# Questions on a minibinder for a MazG-like pyrophosphohydrolase

The target is the NTP pyrophosphohydrolase MazG putative catalytic core domain-containing protein from Streptomycetaceae. Every structure and outcome below is computed: none of these binders has been made or tested, so each effect on binding is a prediction.

Target sequence: MDTLWDDIEKLSAVCRAAGAHLPDEELKSLQVGKVAEEAGEAMHALHGLKGLTTCGDDHAWPEVQNDLVGAVVAALLAMHYIDPTGARATFEEIFHRRTRRGREAAVA

Starting binder, the first parent sequence: SDDYEPEEIFKLPFEEQIKILAKKMGVSEEIAEKVLKKADPYDIAMVLMGDDGAERRKKRVVRRVLR

Modelled complex:
Amino acid sequence: MDTLWDDIEKLSAVCRAAGAHLPDEELKSLQVGKVAEEAGEAMHALHGLKGLTTCGDDHAWPEVQNDLVGAVVAALLAMHYIDPTGARATFEEIFHRRTRRGREAAVA
Amino acid sequence: SDDYEPEEIFKLPFEEQIKILAKKMGVSEEIAEKVLKKADPYDIAMVLMGDDGAERRKKRVVRRVLR
């Protein structure tokens, strides 16, 4: 996953440039809100898949997965925007705490 | 994409940014201007970075700025 943050940083640079005219607090709020919007796309794909149409293959499980990754990207970008130099460390610390990093480290 | 780094596009005069975005999105300059002024910077960035699969995002972005 180390290359993941390189890709996030590149995308974040473009996003910061696009939003440079906005106050920093407004940009932070917009980026956080985007996570909910991207997750909503996954919910729309799921609803289409659950068979209100005979063309449910247009809304197959791979489409749901694609939208879920979109939500993950939005979340990582939001974290990077909030703290560009510390987002990776913050993510890893919280992720390991939530997924019980200590137990995995002991097993490895 | 062009020789421009996507980040560099935003250093150009605003009218040039409009022209570039209109071309990338396949929309009028009037709509591109609204996107630059009103759209979420995240969506603008994703449109500029991604050639593949941008059609759903483009439609959502345009609808939102026209409301």

## Helix 4 of the binder: Tyr42, Ile44 and Val47

If Y42W were made on helix 4 of the binder, would you call the result a stronger or weaker binder?

Result: Weaker, by prediction, so Tyr42 stays. In the parent sequence, Tyr42 packs against the target's Lys34, Ala74 and Leu77. Trp42 keeps all three and adds the target's Cys15 and Glu38. More contact does not help here; perhaps the bulkier ring system fits less comfortably, though the contacts alone do not show it.

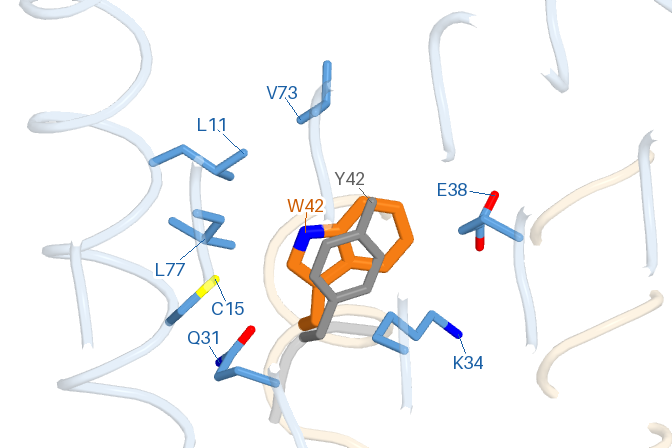
Y42W in close-up, with the old side chain in gray, the new one in orange and target residues including Lys34, Glu38 and Leu77 in blue. Throughout, dashed lines are the polar contacts of just the one model drawn; the text goes by what most predictions agree on, which may be fewer bonds.

Judge the I44L candidate, also on helix 4: does predicted binding to the target drop?

Result: No, it holds about steady, and the parent sequence is unchanged. Ile44 packs on the target's Ala18, and so does Leu44. Nearby, the binder's Tyr42 picks up a contact with the target's Glu38. The likely reason for the small effect is that leucine and isoleucine are equally greasy and nearly the same size.

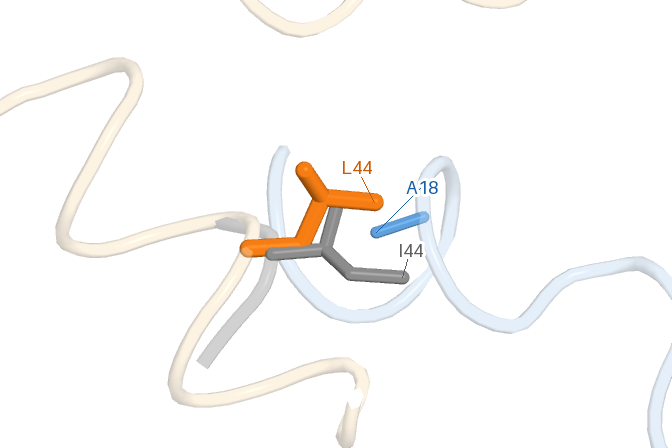
I44L in close-up, with the target's Ala18.

Indicate whether I44F raises, lowers, or preserves predicted binding to the target.

Result: Lowers it, and Ile44 is kept. Phe44 still packs on the target's Ala18. The binder's Asp40 gains a salt bridge with the target's Lys34 but also comes near Glu37, which shares its negative charge, while Tyr42 reaches Glu38. A plausible reason for the loss is that the large ring is harder to accommodate at this position than a compact side chain.

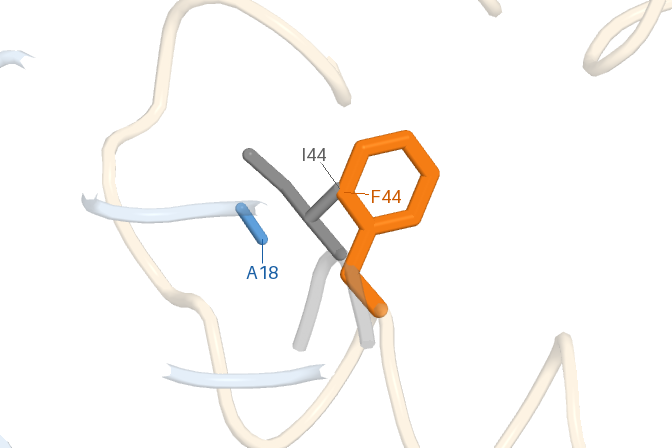
I44F in close-up, with the target's Ala18.

Any predicted binding penalty from V47I, further along helix 4?

Result: None; it's a bonus, and V47I joins the parent sequence. Neither Val47 nor Ile47 has a steady contact with the target. The one change recorded at the interface, the binder's Arg60 coming near the like-charged Lys34 of the target, would not explain a gain. The slightly larger side chain may instead improve packing inside the binder.

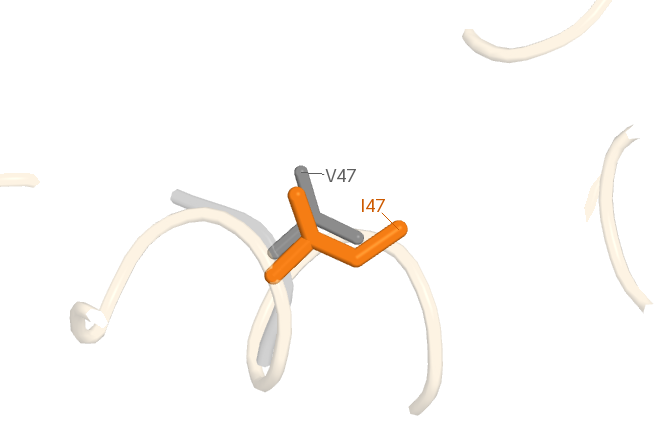
V47I in close-up; no target residue lies close enough to be drawn.

With Ile47 now in place, I44F comes up again. Does this candidate show enhanced predicted affinity over the parent sequence?

Result: No, it is greatly diminished, and Ile44 stays. Phe44 again packs on the target's Ala18, but its surroundings suffer. The binder's Pro41 loses the target's Leu22 and Leu27, and Arg56 loses its salt bridge with Glu41. Glu7 gains only a contact with Ala17. As before, the ring's bulk is the likely problem, here perhaps by disturbing its neighbors.

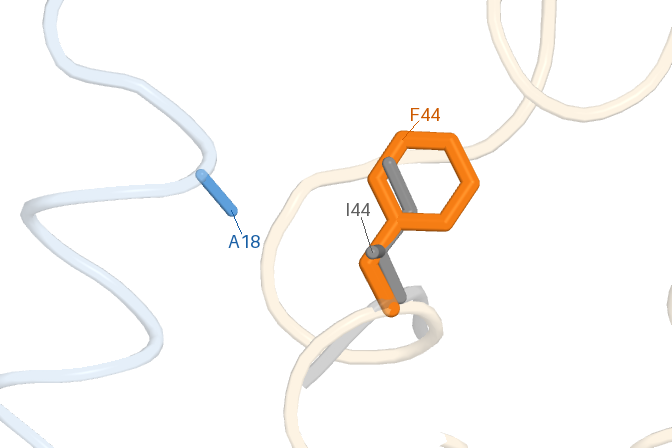
I44F in close-up, made alongside Ile47, with the target's Ala18.

## Arg57 on helix 5 and Met46 on helix 4

True or false: compared with the parent sequence, R57K on helix 5 changes predicted binding to the target very little.

Result: False; binding deteriorates, so Arg57 remains. Lys57 preserves the salt bridge with the target's Glu38 and no longer sits near the like-charged Lys34. Elsewhere, though, the binder's Arg56 loses its salt bridge with Glu41, and Arg60 loses the one with Glu37. Keeping the positive charge is evidently not enough; the different size and shape of lysine may matter to the neighboring arginines.

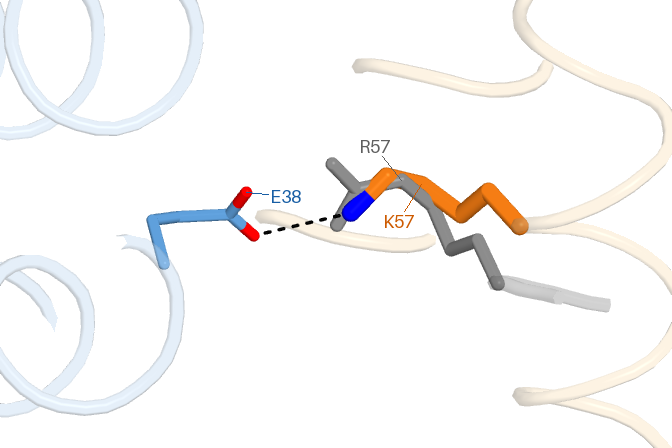
R57K in close-up, with the target's Glu38.

If M46I were made on helix 4, would you call the result a stronger or weaker binder?

Result: Stronger, the model predicts, and M46I is carried forward. Met46 packs on the target's Leu11, and Ile46 does the same, with no other contact change. Both side chains are greasy, as suits a leucine partner. Isoleucine is the less flexible of the two, so it may give up less freedom on binding.

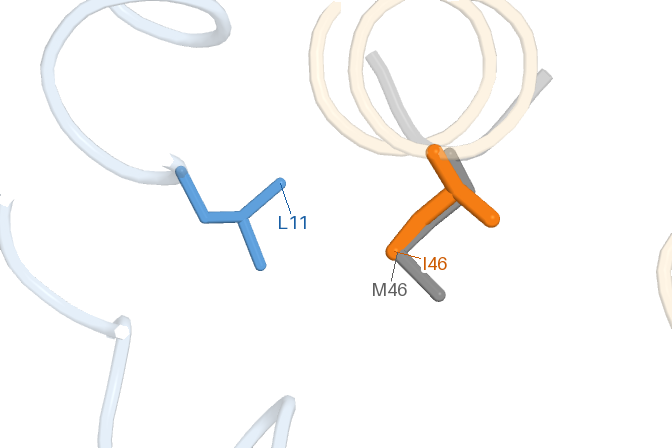
M46I in close-up, with the target's Leu11.

Judge the R57F candidate on helix 5: does predicted binding to the target drop?

Result: Yes, it drops, and Arg57 is retained. Its salt bridge with the target's Glu38 shrinks to a glancing touch from Phe57. The binder's Arg60 also loses its salt bridge with Glu37, and Asp40 no longer packs on Lys34 and now lies near Glu37. New contacts from Leu48 to Val14 and from Arg56 to Glu63 do not make up for this. An uncharged ring probably suits an acidic partner poorly.

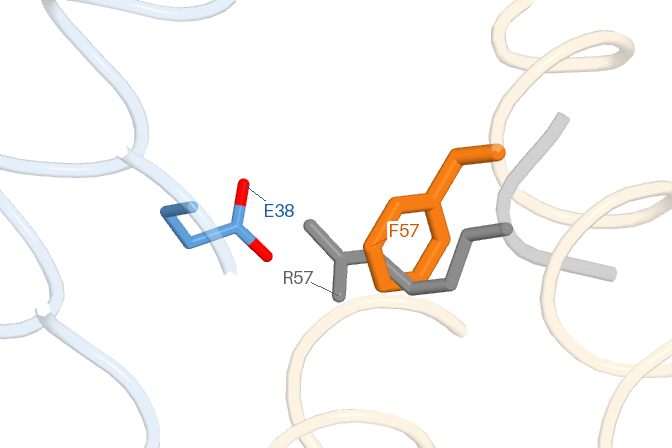
R57F in close-up, with the target's Glu38.

## Phe10 on helix 1, with Pro41 and Tyr42 on helix 4

Two mutations arrive together: F10Y on helix 1 and Y42F on helix 4. Indicate whether the pair raises, lowers, or preserves predicted binding to the target.

Result: Lowers it; neither is kept. Tyr10 still packs on the target's Ala17 and Ala18, as Phe10 did. Phe42 keeps Lys34, Ala74 and Leu77 and adds Glu38 and Val73. The contacts therefore do not explain the loss. One hydroxyl is added and another removed, and either change, or both, could be responsible.

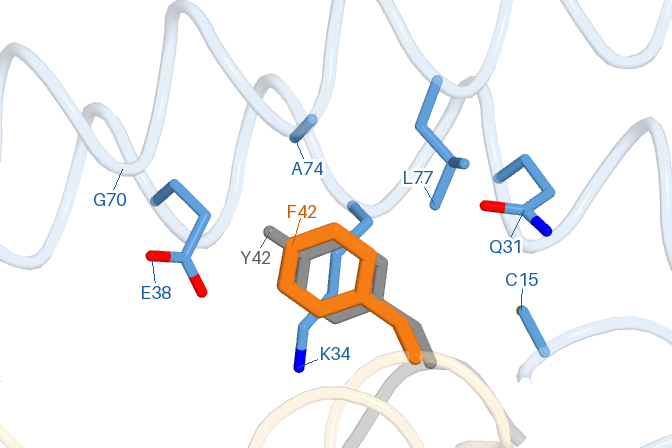
Y42F in close-up, with target residues including Lys34, Glu38, Ala74 and Leu77.

Any predicted binding penalty from P41F, at the start of helix 4?

Result: Yes, a heavy penalty, and Pro41 stays. Pro41 packs on the target's Ala18, Gly19, Leu22 and Leu27. Phe41 loses Leu22 while gaining Cys15, Leu30 and Gln31, and the binder's Ile44 lets go of Ala18. The larger ring finds more partners but seems to displace a neighbor that was already well placed.

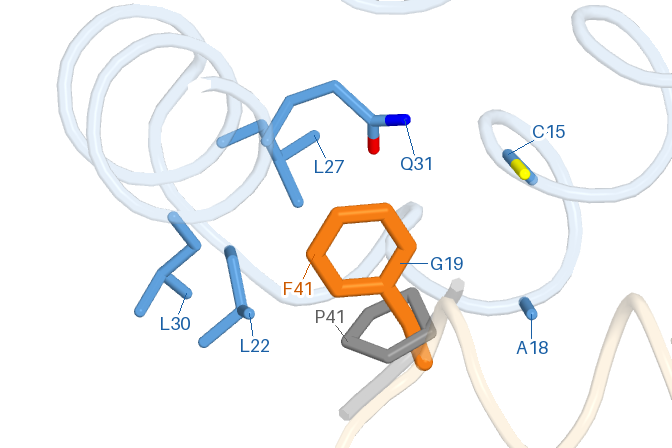
P41F in close-up, with target residues including Ala18, Gly19, Leu22 and Leu27.

## Lys37, Ile9 and Gly50

Does the K37Q candidate, on helix 3, show enhanced predicted affinity over the parent sequence?

Result: No, it is comparable, and Lys37 is left in place. Lys37 only grazes the target's His21, and Gln37 does likewise. Losing a positive charge probably matters little where the side chain has so little to do with the target.

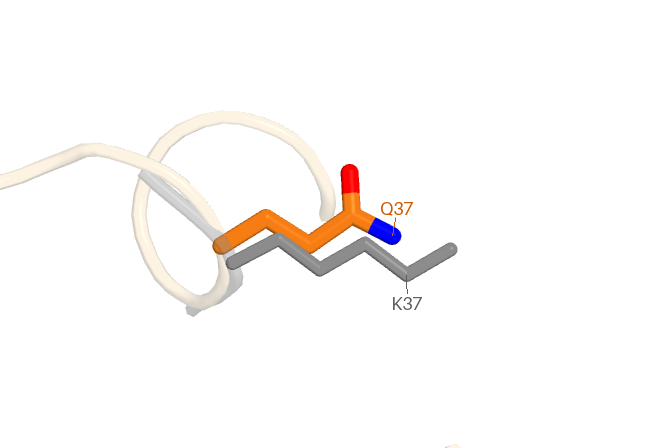
K37Q in close-up; no target residue lies close enough to be drawn.

Two more mutations come as a pair: I9V on helix 1 and G50A in a loop. True or false: compared with the parent sequence, they change predicted binding to the target very little.

Result: False; binding improves, and both enter the parent sequence. Neither position has a steady contact with the target, before or after. The benefit may come through the binder's own fold, since alanine makes a backbone less flexible than glycine does. The two were not tried separately, so their shares are unknown.

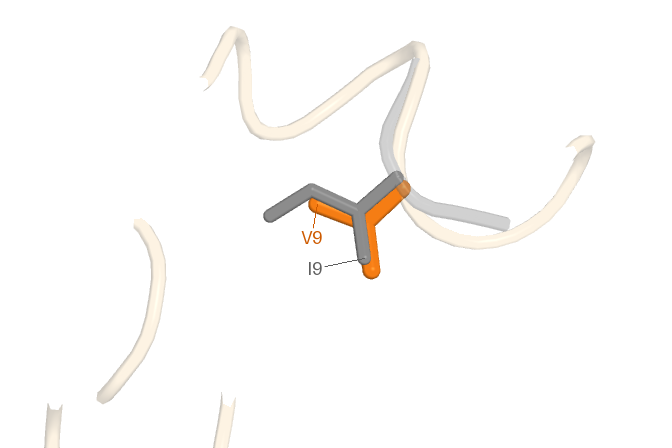
I9V in close-up; no target residue lies close enough to be drawn.

## Helices 1, 4 and 5 together

If Y42K on helix 4 and R60F on helix 5 were made together, would you call the result a stronger or weaker binder?

Result: Much weaker, by prediction, and both are dropped. Tyr42 packs on the target's Lys34, Ala74 and Leu77, while Arg60 forms salt bridges with Glu37, Glu38 and Glu41. Neither replacement can be placed reliably. Charge offers a likely reason: Lys42 would bring a positive charge toward Lys34, and Phe60 has none to offer the glutamates. The pair cannot be untangled.

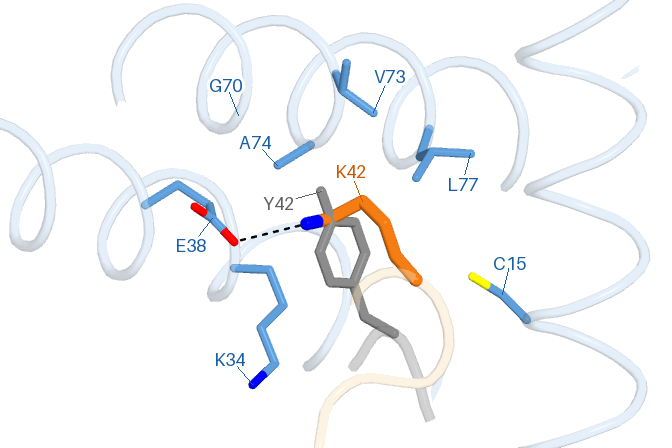
Y42K in close-up, with target residues including Lys34, Glu38, Ala74 and Leu77.

Judge the P6H candidate on helix 1: does predicted binding to the target drop?

Result: Yes, it drops, and Pro6 is kept. Both Pro6 and His6 pack on the target's Val14, so the contact survives the change. Histidine is more polar than proline, which may make it a poorer match for a greasy valine.

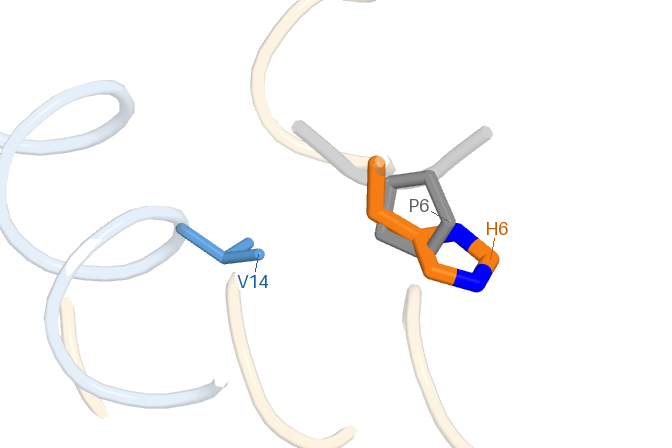
P6H in close-up, with the target's Val14.

Indicate whether A45I, on helix 4, raises, lowers, or preserves predicted binding to the target.

Result: Lowers it sharply, so Ala45 stays. Ala45 packs on the target's Val14 and Cys15, whereas Ile45 has no dependable predicted position. Greasiness is not lacking, so size is the likelier trouble: there may be no room for a longer, branched side chain.

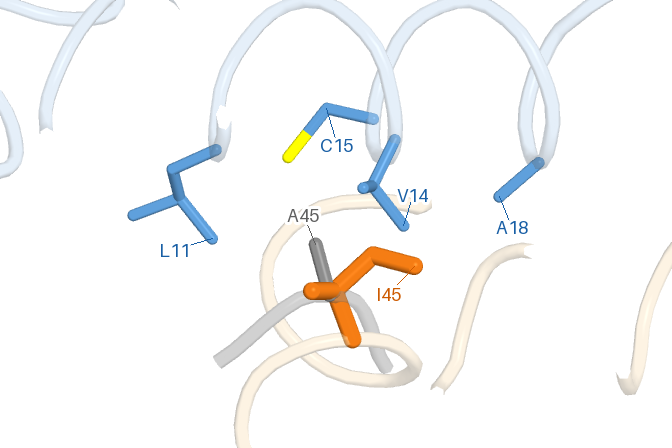
A45I in close-up, with the target's Leu11, Val14, Cys15 and Ala18.

Any predicted binding penalty from combining Y42M on helix 4 with R56E on helix 5?

Result: Yes, a penalty, and neither is adopted. Met42 keeps Tyr42's contacts with the target's Lys34, Ala74 and Leu77. Arg56 forms salt bridges with Glu41 and Asp67; Glu56 has no steady contact. The binder's Asp40 also loses its salt bridge with Lys34. Reversing a charge opposite acidic residues is a likely contributor, but the methionine's share is unresolved.

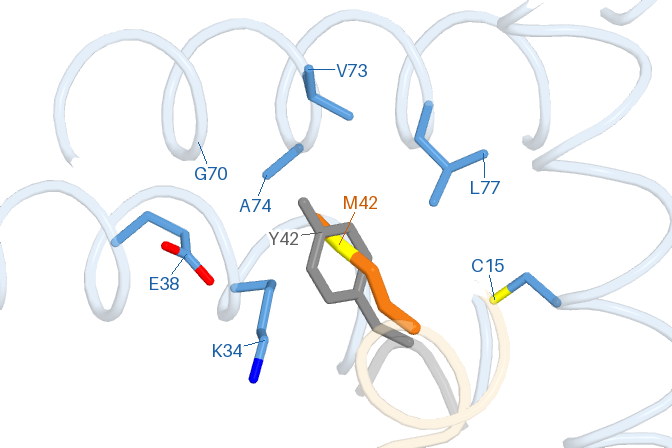
Y42M in close-up, with target residues including Lys34, Glu38, Ala74 and Leu77.

Does the F10I candidate, on helix 1, show enhanced predicted affinity over the parent sequence?

Result: No, it is severely diminished, and Phe10 remains. Ile10 still packs on the target's Ala17 and Ala18, but the binder's Pro6 loses Val14. Isoleucine is greasy yet smaller and has no aromatic ring, so it may fill the space less well and leave this end of helix 1 less settled.

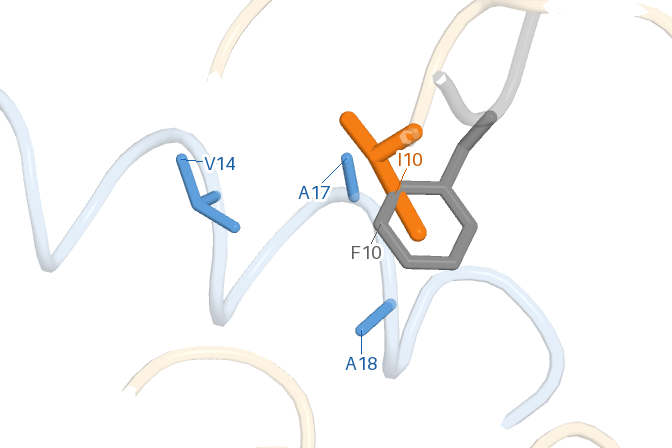
F10I in close-up, with the target's Val14, Ala17 and Ala18.

Last come F10R on helix 1 and D43N on helix 4, made together. True or false: compared with the parent sequence, they change predicted binding to the target very little.

Result: False; binding deteriorates badly, and both are rejected. Phe10 packs on the target's Ala17 and Ala18, and Asp43 forms a salt bridge with Lys34 despite lying near Glu37 and Glu38. Neither new side chain has a trustworthy position. A charged Arg10 suits small, greasy alanines poorly, and Asn43 cannot form a salt bridge, but the damage cannot be divided between them.

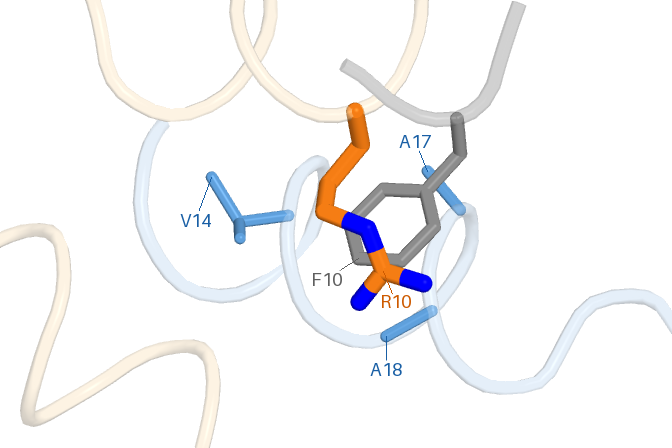
F10R in close-up, with the target's Val14, Ala17 and Ala18.

The overall best is therefore the parent sequence carrying V47I, M46I, I9V and G50A, predicted to bind far better than the starting design.

Final binder: SDDYEPEEVFKLPFEEQIKILAKKMGVSEEIAEKVLKKADPYDIAIILMADDGAERRKKRVVRRVLR

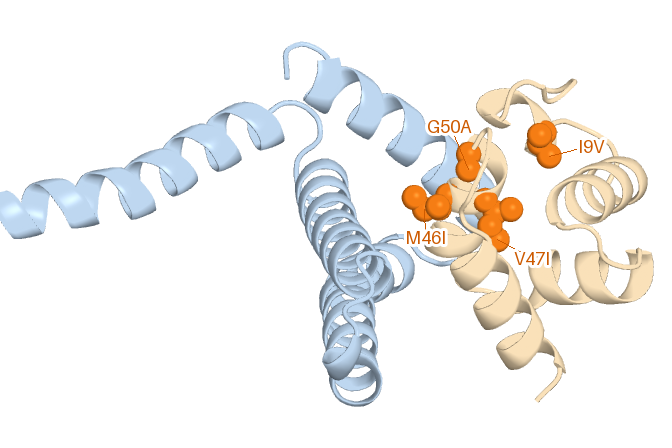
The whole final complex, with the target in pale blue, the binder in pale orange and the side chains that differ from the start as orange spheres.

## What this target wants from a binder

The predictions favor a compact, greasy face on helices 1 and 4. Phe10 belongs against the target's Ala17 and Ala18: isoleucine costs a great deal there, while tyrosine and arginine were tried only in losing pairs. Pro6 suits Val14 better than histidine does. Pro41 and Ala45 should stay small, since larger replacements are heavily penalized. Position 44 accepts isoleucine or leucine but not phenylalanine, and isoleucine is preferred to methionine at 46, facing Leu11.

Tyr42 is the best choice tried beside Lys34, Ala74 and Leu77. Only tryptophan was tested there alone, so the case against phenylalanine, methionine and lysine is less certain.

Helix 5 should present positive charge to the target's acidic residues. Arg57 outperforms both lysine and phenylalanine; keeping Arg56 and Arg60 is sensible, though their replacements were tested only in pairs. Asp43 pairs with Lys34, but its own importance was never isolated.

The predictions also caution against counting contacts: several weaker candidates gain some. And V47I, like the pair I9V and G50A, suggests that residues without steady target contact are worth improving too.